# Minibinder mutations against Phenol degradation protein meta

The target is Phenol degradation protein meta, from Burkholderiales.

Target sequence: MYRKTIRAIASCALLCTGFMQAAHAYEGGVAPYPAGAEVDYIAAMPPIPGLFVMQQFNESFSNGLYGNDGKKLPTSFHTSIFSETTRLLAAYPLTVLGAKVYSQLVVPVVSLHSTVQGYKTTQNGLANITVSPVILQWTIAQNLRIAAGVDLSLETGSYSPSKTSVASGYTSIQPVLSIRYDRPDSIDIGLSNRLLINEKNSDTNYKSGTGYTGQFHAGWHLGRWEVGAVGYYVNQFSNDEQNGVAVSGNGNRMRSIAVGPAISYNAGPVNISLNYQQGIYAANTSKSNNVWLNLAIPLWVLSGHH

Starting binder: SIFNYDPDYYSDDYYFFAFHAFRFYFLTLLKRQHKKLGGKAKRNQQIIIDLLEERYDETNEDAFPGR

Computed backbone of the complex, before any changes:
Amino acid sequence: MYRKTIRAIASCALLCTGFMQAAHAYEGGVAPYPAGAEVDYIAAMPPIPGLFVMQQFNESFSNGLYGNDGKKLPTSFHTSIFSETTRLLAAYPLTVLGAKVYSQLVVPVVSLHSTVQGYKTTQNGLANITVSPVILQWTIAQNLRIAAGVDLSLETGSYSPSKTSVASGYTSIQPVLSIRYDRPDSIDIGLSNRLLINEKNSDTNYKSGTGYTGQFHAGWHLGRWEVGAVGYYVNQFSNDEQNGVAVSGNGNRMRSIAVGPAISYNAGPVNISLNYQQGIYAANTSKSNNVWLNLAIPLWVLSGHH
Amino acid sequence: SIFNYDPDYYSDDYYFFAFHAFRFYFLTLLKRQHKKLGGKAKRNQQIIIDLLEERYDETNEDAFPGR
């Protein structure tokens, strides 16, 4: 009896894995950066030395997989992913190349629930921690800032090559370049450009292809409020490879687009923001909808003594 | 900036509470997750925990005269 039940469970797990591999881009079906999470925030960092945190809460949900042609697949696919992400920012009392200098630590804790062809999966744990060893921010004109840095997504999370995991089993190197124009009592608009340059997963010998994530916001200041829109564009440039051979030929590159409303409120020491990013296009991935609640909290400022 | 850094919000009491409450919350979260990890993920996370505990000690010594 137990042997027959174990074989049935193993057969179902193998079948689900087969469907996921046929429909996914990037190993595990998830890009090494959650599109829409950072937007252009590194071009809006505080200009004084200190320690700051942005606490982020995200609900990401989808009701379908989409193929290479952007059409919904007949696979019954439902996901709900909740994350708590701590984004710790250090601002240093130094200038390099005319820029203010920062570093950042990003720590996501994830709860994933999925149903694929009726089979349910629940995974909870730490995803990949991201380190930004150096971020440079320039003020290049009145109200106009540019920021550049490199993010390193580290193998710090709950990962297994034999099951759905909340973390990826490889390091990702992600150059970031952001620009933002933020005029008081007026327009606030920005764009961030992120490359995803992935190392091979040594457990599976799988190398996820190089990708691009573009992120934007546009809003208008209304007193303590800001209202506007946010969105993203994801485009994987190269094929995944496993054991040196292209996976799924020329076809399985991730592409997606999302856009939606955003609002923020300056509540004194804390800035509170809420946005909804609705998926409007997906290929070789799920069409995801995301709710973000962000709390921007200063922890300490090196400015004076009382 | 997406952060409020106006000095009027940074009384000594605000800073002391905010920093220590966050440190307690975040280290507790990391240590809870650390117990669930193994291999290189556990080693990498331990480096981060150690750095955060070291930074707390440095900040507490340097930043808040009389606190």
């Amino acid at each position: 009896m137990y042997r027959k039940t174990i074989r049935a469970i193993a057969s179902c797990a193998l079948l689900c894995t087969g469907f996921m591999q046929a429909a996914h881009a990037y190993e595990g079906g998830v890009a090494p950066y959650p599109a829409g999470a950072e937007v252009d925030y590194i071009a809006a960092m505080p200009p004084i030395p200190g320690l700051f945190v942005m606490q982020q809460f995200n609900e990401s949900f989808s009701n379908g997989l989409y193929g290479n042609d952007g059409k919904k697949l007949p696979t019954s696919f439902h996901t709900s992913i909740f994350s708590e992400t701590t984004r710790l920012l250090a601002a240093y009392p130094l200038t390099v190349l005319g820029a203010k200098v920062y570093s950042q630590l990003v720590v996501p804790v994830v709860s994933l629930h999925s149903t694929v062809q009726g089979y349910k999966t629940t995974q909870n744990g730490l995803a990949n921690i991201t380190v930004s060893p150096v971020i440079l921010q320039w003020t290049i004109a009145q109200n106009l800032r540019i920021a550049a840095g490199v993010d390193l997504s580290l193998e710090t999370g709950s990962y297994s090559p034999s099951k759905t995991s909340v973390a990826s089993g490889y390091t990702s190197i992600q150059p970031v370049l952001s620009i933002r124009y933020d005029r008081p009592d007026s327009i606030d608009i920005g764009l961030s450009n992120r490359l995803l340059i992935n190392e091979k997963n040594s457990d599976t010998n799988y190398k996820s292809g190089t990708g691009y994530t573009g992120q934007f916001h546009a809003g208008w200041h209304l007193g303590r409020w800001e209202v506007g829109a946010v969105g993203y564009y994801v485009n994987q440039f190269s094929n995944d490879e496993q054991n040196g051979v292209a996976v799924s030929g020329n076809g399985n590159r991730m592409r997606s687009i999302a856009v939606g409303p955003a609002i923020s409120y300056n509540a004194g020491p804390v800035n509170i923001s809420l946005n909804y990013q609705q998926g409007i296009y997906a290929a070789n991935t799920s069409k995801s909808n995301n709710v973000w609640l962000n709390l921007a909290i200063p922890l300490w400022v090196l400015s004076g003594h009382h | 900036s997406i952060f409020n850094y106006d000095p009027d919000y940074y009384s000594d009491d605000y800073y002391f509470f905010a920093f220590h409450a966050f440190r307690f919350y975040f280290l507790t979260l990391l240590k809870r997750q650390h117990k669930k990890l193994g291999g290189k993920a556990k080693r990498n996370q331990q480096i981060i925990i150690d750095l955060l505990e070291e930074r707390y000690d440095e900040t507490n010594e340097d930043a808040f005269p009389g606190r």

All structures and effects on binding described here are computed predictions, not laboratory measurements.

## Round 1: tyrosine 14 to valine, isoleucine 48 to leucine

The binder's Tyr14 touches target Pro269 and hydrogen-bonds to the Pro298 backbone, while binder Ile48 rests against target Leu105 and Ile129. Computed binding holds about level, so the starting design remains the current lead. Val14 keeps only the Pro269 contact, and Leu48 shifts to target Val107. The lost hydrogen bond appears dispensable here.

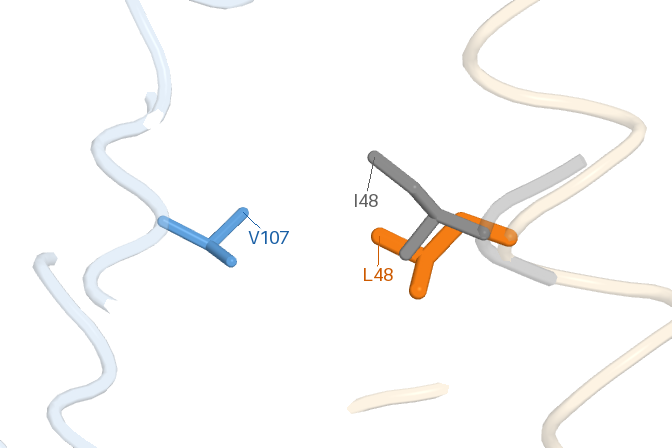
Isoleucine 48 to leucine beside target Val107, with the old side chain gray, the new one orange and the target blue. Here and below, any dashes link polar atoms that lie close in one sampled model; the discussion ignores those that don't recur across predictions.

## Round 2: phenylalanine 19 to tyrosine, glutamine 45 to leucine

Phe19, in the binder's first helix, meets target Leu51; Gln45, in the second, meets target Leu126. Predicted affinity increases greatly, making this the current lead. Both replacements keep those partners, and binder Ala18 gains target Leu299. Leucine plausibly suits the nonpolar Leu126 better than a polar amide does, though neither mutation is tested alone.

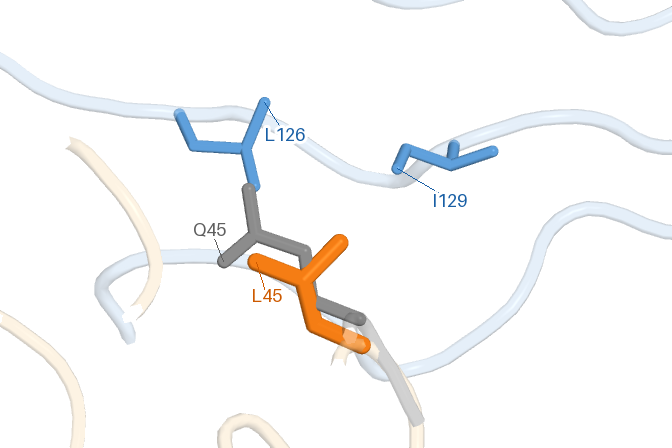
Glutamine 45 to leucine, with target Leu126 and Ile129.

## Round 3: tyrosine 19 to phenylalanine, threonine 59 to valine

Binder Tyr19 lies against target Leu51, while Thr59, in the second helix, has no stable target partner. The modelled interaction gets stronger, and both mutations are kept. The restored Phe19 still meets Leu51, and Val59 reaches target Trp300. Exchanging a hydroxyl for a methyl may favor contact with that ring, although the reversion could also contribute.

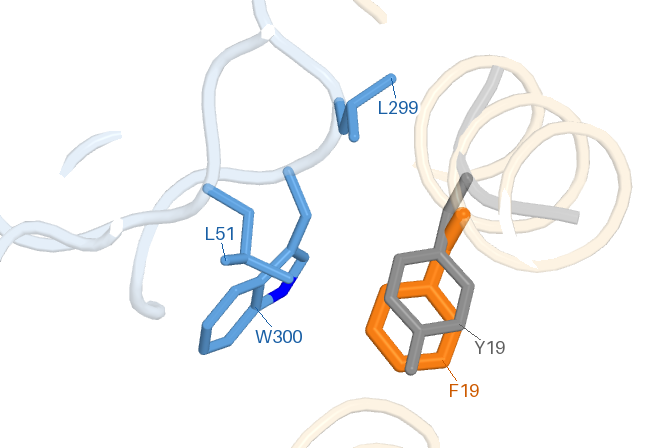
Tyrosine 19 to phenylalanine, with target Leu51, Leu299 and Trp300.

## Round 4: tyrosine 10 to aspartate, asparagine 44 to tyrosine

Binder loop residue Tyr10 touches target Pro269 and Pro298 and hydrogen-bonds to the Gly268 and Pro269 backbones. Binder Asn44 bonds to the backbone of target Glu155. Computed binding goes down, and the pair is dropped. Tyr44 leans on target Glu155 and Thr156, but Asp10 makes no lasting contact. Losing the ring against the prolines is one likely cost.

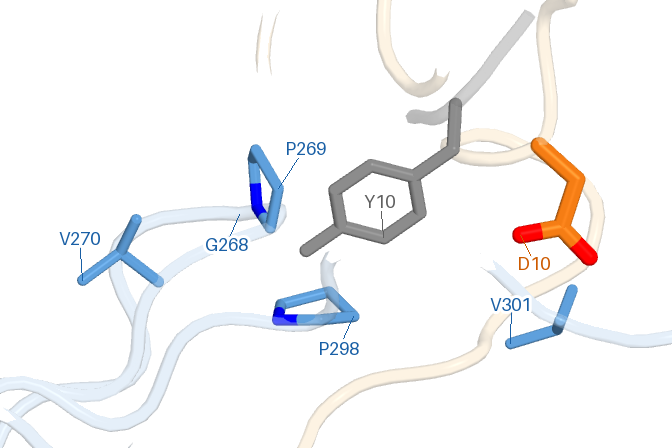
Tyrosine 10 to aspartate, near target Gly268, Pro269 and Pro298.

## Round 5: tyrosine 56 to phenylalanine, aspartate 62 to isoleucine

In the binder's second helix, Tyr56 touches target Leu51 and Asp62 lacks a consistent partner. The pair is predicted to strengthen binding and enters the current lead. Phe56 now meets target Leu88, and Ile62 joins the residues around target Trp300. More nonpolar cover for that tryptophan may explain the gain, but the two effects are not separated.

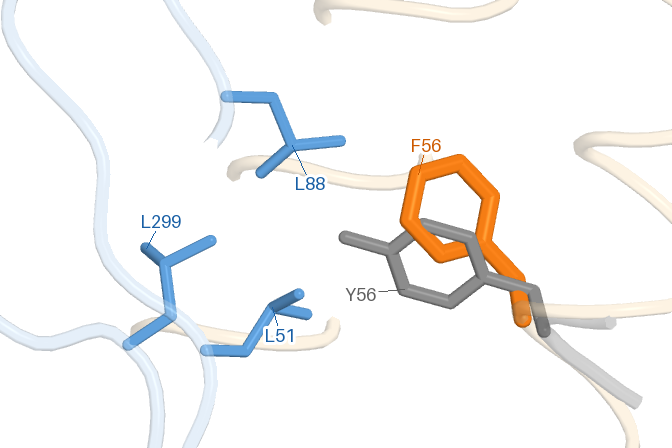
Tyrosine 56 to phenylalanine, among target Leu51, Leu88 and Leu299.

## Round 6: phenylalanine 26 to leucine, alanine 41 to glycine

Binder Phe26 spans the target's strand residues Thr86, Leu88, Leu105 and Val107; binder Ala41 touches target Thr156. Predicted affinity is essentially unchanged, and the current lead stands. Both smaller residues merely graze the target, suggesting that the original contacts matter less than their extent implies.

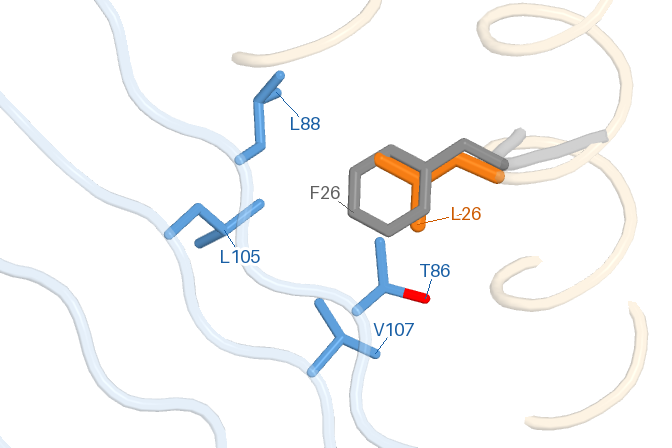
Phenylalanine 26 to leucine, over target Thr86, Leu88, Leu105 and Val107.

## Round 7: phenylalanine 26 to aspartate, isoleucine 48 to tyrosine

Binder Phe26 covers that same patch, sharing target Leu105 with binder Ile48, which also touches target Ile129. The modelled interaction gets much weaker, so neither mutation is kept. Asp26 only brushes Thr86, while Tyr48 contacts Leu105, Val107 and Ile129. A charge facing this largely hydrophobic surface is probably costly, though the bulkier tyrosine may share responsibility.

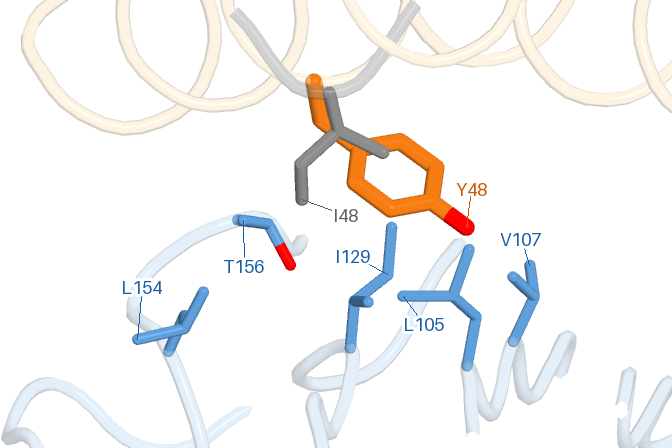
Isoleucine 48 to tyrosine, with target Leu105, Val107 and Ile129.

## Round 8: glutamine 33 to histidine, leucine 52 to phenylalanine

Binder Gln33 touches target Leu126 and hydrogen-bonds to its backbone; binder Leu52 meets target Leu105. Computed binding stays about the same, leaving the current lead in place. His33 trades the hydrogen bond for contact with target Val109 and Gly125. Phe52 adds target Leu88 as binder Phe26 loses it, so packing may simply be redistributed.

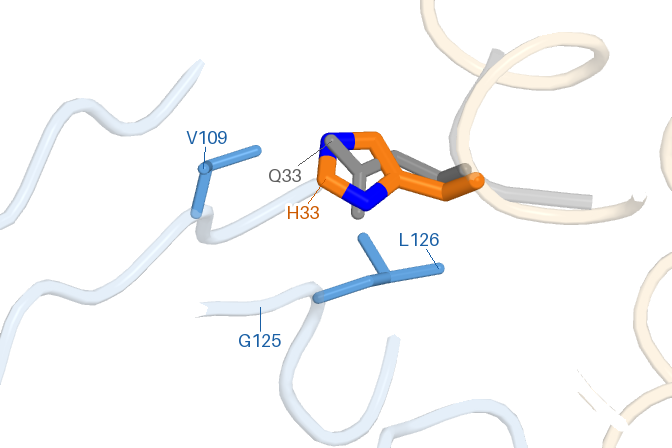
Glutamine 33 to histidine, beside target Val109, Gly125 and Leu126.

## Round 9: aspartate 12 to leucine, isoleucine 62 to phenylalanine

Binder Asp12 skims target His306, and binder Ile62 sits on target Trp300. Predicted affinity hardly moves, and the pair is set aside. Leu12 finds no stable partner, while Phe62 keeps Trp300 and adds target Leu302. Either hydrophobic side chain seems adequate at position 62.

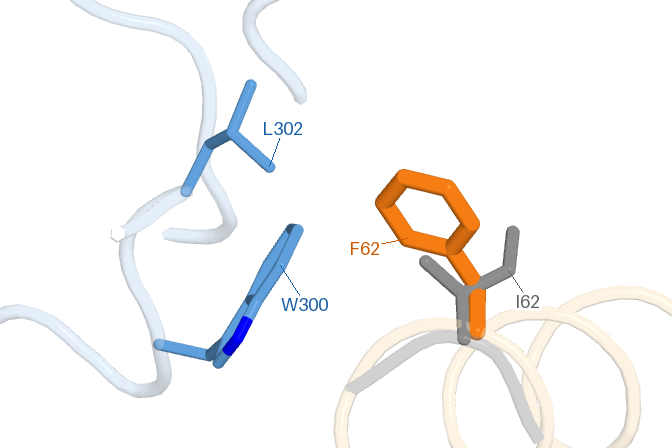
Isoleucine 62 to phenylalanine, with target Trp300 and Leu302.

## Round 10: asparagine 4 to glutamine, glutamine 33 to phenylalanine

The binder's Asn4 and Gln33 hydrogen-bond to the backbones of target Gly268 and Leu126, respectively. The modelled interaction is about as strong as before, so the current lead stays. Gln4 preserves its bond and adds target Pro269. Phe33 lies on target Val109, Gly125 and Leu126, where packing perhaps offsets the missing hydrogen bond.

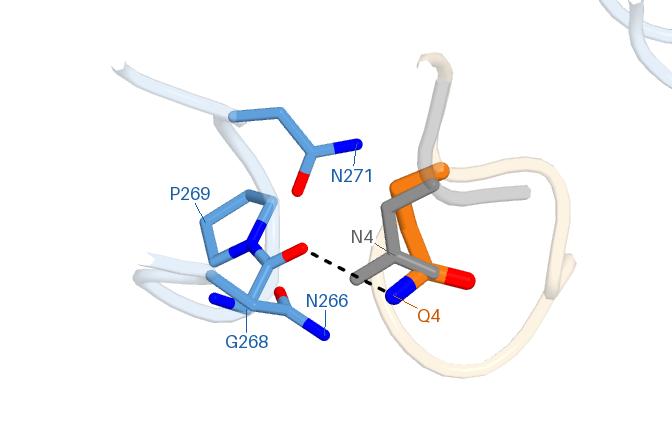
Asparagine 4 to glutamine, near target Asn266, Gly268, Pro269 and Asn271.

## Round 11: phenylalanine 26 to valine, alanine 41 to serine

Binder Phe26 occupies the patch around target Leu88, and binder Ala41 meets target Thr156. Computed binding remains similar, and neither mutation carries forward. Val26 has no persistent contact, while Ser41 adds a hydrogen bond to the backbone of target Gly157. That bond may compensate, or a smaller nonpolar residue at position 26 may cost little.

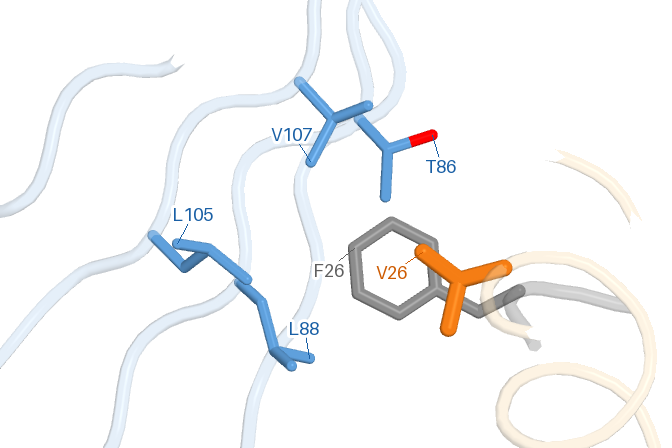
Phenylalanine 26 to valine, with target Thr86, Leu88, Leu105 and Val107.

## Round 12: phenylalanine 56 to tyrosine, valine 59 to leucine

Binder Phe56 contacts target Leu88, and binder Val59 contacts target Trp300. With no clear change in predicted affinity, the current lead is retained. Tyr56 returns to target Leu51, and Leu59 touches both Leu51 and Trp300. This hints that Ile62 mattered more in round 5, unless Leu59 masks a loss here.

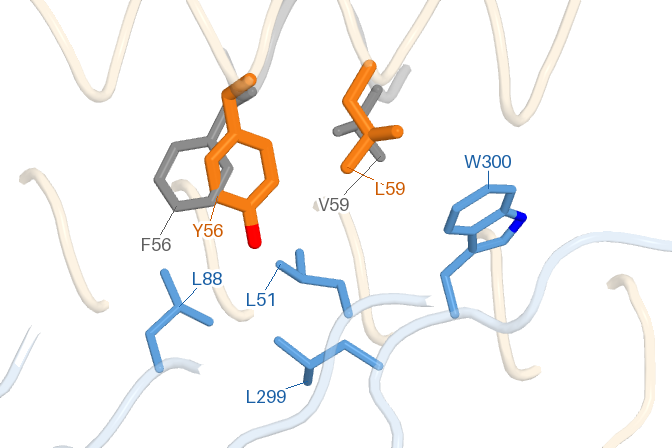
Phenylalanine 56 to tyrosine and valine 59 to leucine, with target Leu51, Leu88 and Trp300.

## Round 13: tyrosine 10 to valine, alanine 63 to leucine

Binder Tyr10 engages target Gly268, Pro269 and Pro298, while binder Ala63 touches target Trp300. Predicted affinity decreases, and the variant is discarded. Leu63 keeps Trp300, but Val10 retains only Pro269, without hydrogen bonds. As in round 4, removing the tyrosine is a likely cause, although a second mutation accompanies it each time.

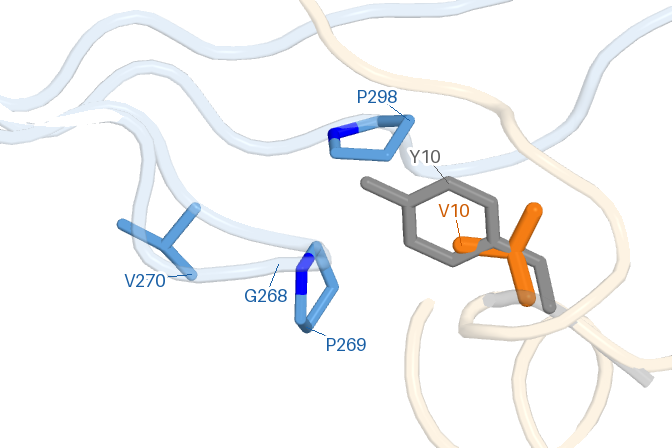
Tyrosine 10 to valine, near target Gly268, Pro269 and Pro298.

## Round 14: phenylalanine 26 to leucine, lysine 40 to arginine

Binder Phe26 rests on the target's strands, and binder Lys40 forms a salt bridge with target Glu155. The modelled interaction holds roughly steady, and the current lead is unchanged. Leu26 lightly brushes target Leu88 and Val107. Arg40 pairs with target Glu155 and Asp203 and hydrogen-bonds to Ser202, yet these extra contacts bring no evident benefit.

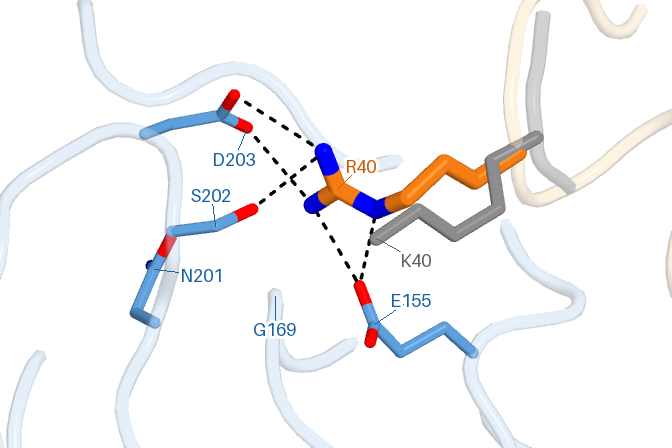
Lysine 40 to arginine, with target Glu155, Ser202 and Asp203.

## The final design and what the predictions favor

The best design comes from round 5, with computed binding far above that of the start. It carries glutamine 45 to leucine, tyrosine 56 to phenylalanine, threonine 59 to valine and aspartate 62 to isoleucine.

Final binder: SIFNYDPDYYSDDYYFFAFHAFRFYFLTLLKRQHKKLGGKAKRNLQIIIDLLEERFDEVNEIAFPGR

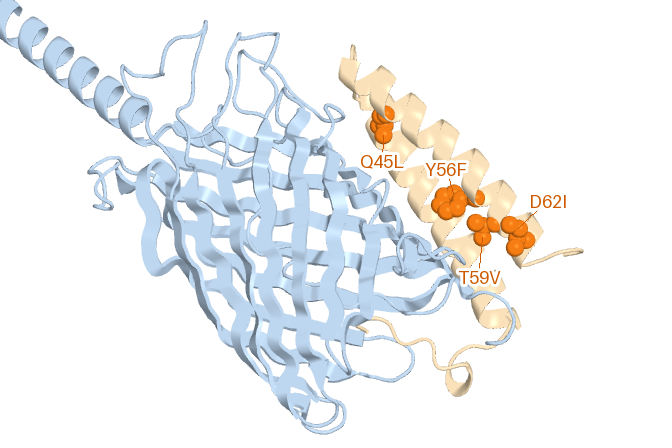
The final complex, with the target pale blue, the binder pale orange and side chains that differ from the start as orange spheres.

The predictions favor a nonpolar face on the binder's second helix: leucine at 45 against target Leu126, an aromatic ring at 56, and hydrophobic residues at 59 and 62 around target Trp300. They also favor tyrosine at binder position 10, combining proline packing with hydrogen bonds to the target backbone. These preferences are all inferred from paired mutations. The binder's Ile2, Phe3, Tyr5, Tyr15 and Phe22 make broad contacts too, but are never varied.

Binder position 26 tolerates smaller nonpolar residues, and added contacts at 33, 40 or 52 bring no clear predicted gain. The changes to avoid are replacing Tyr10 with aspartate or valine and, above all, combining aspartate at 26 with tyrosine at 48 over the target's hydrophobic strands.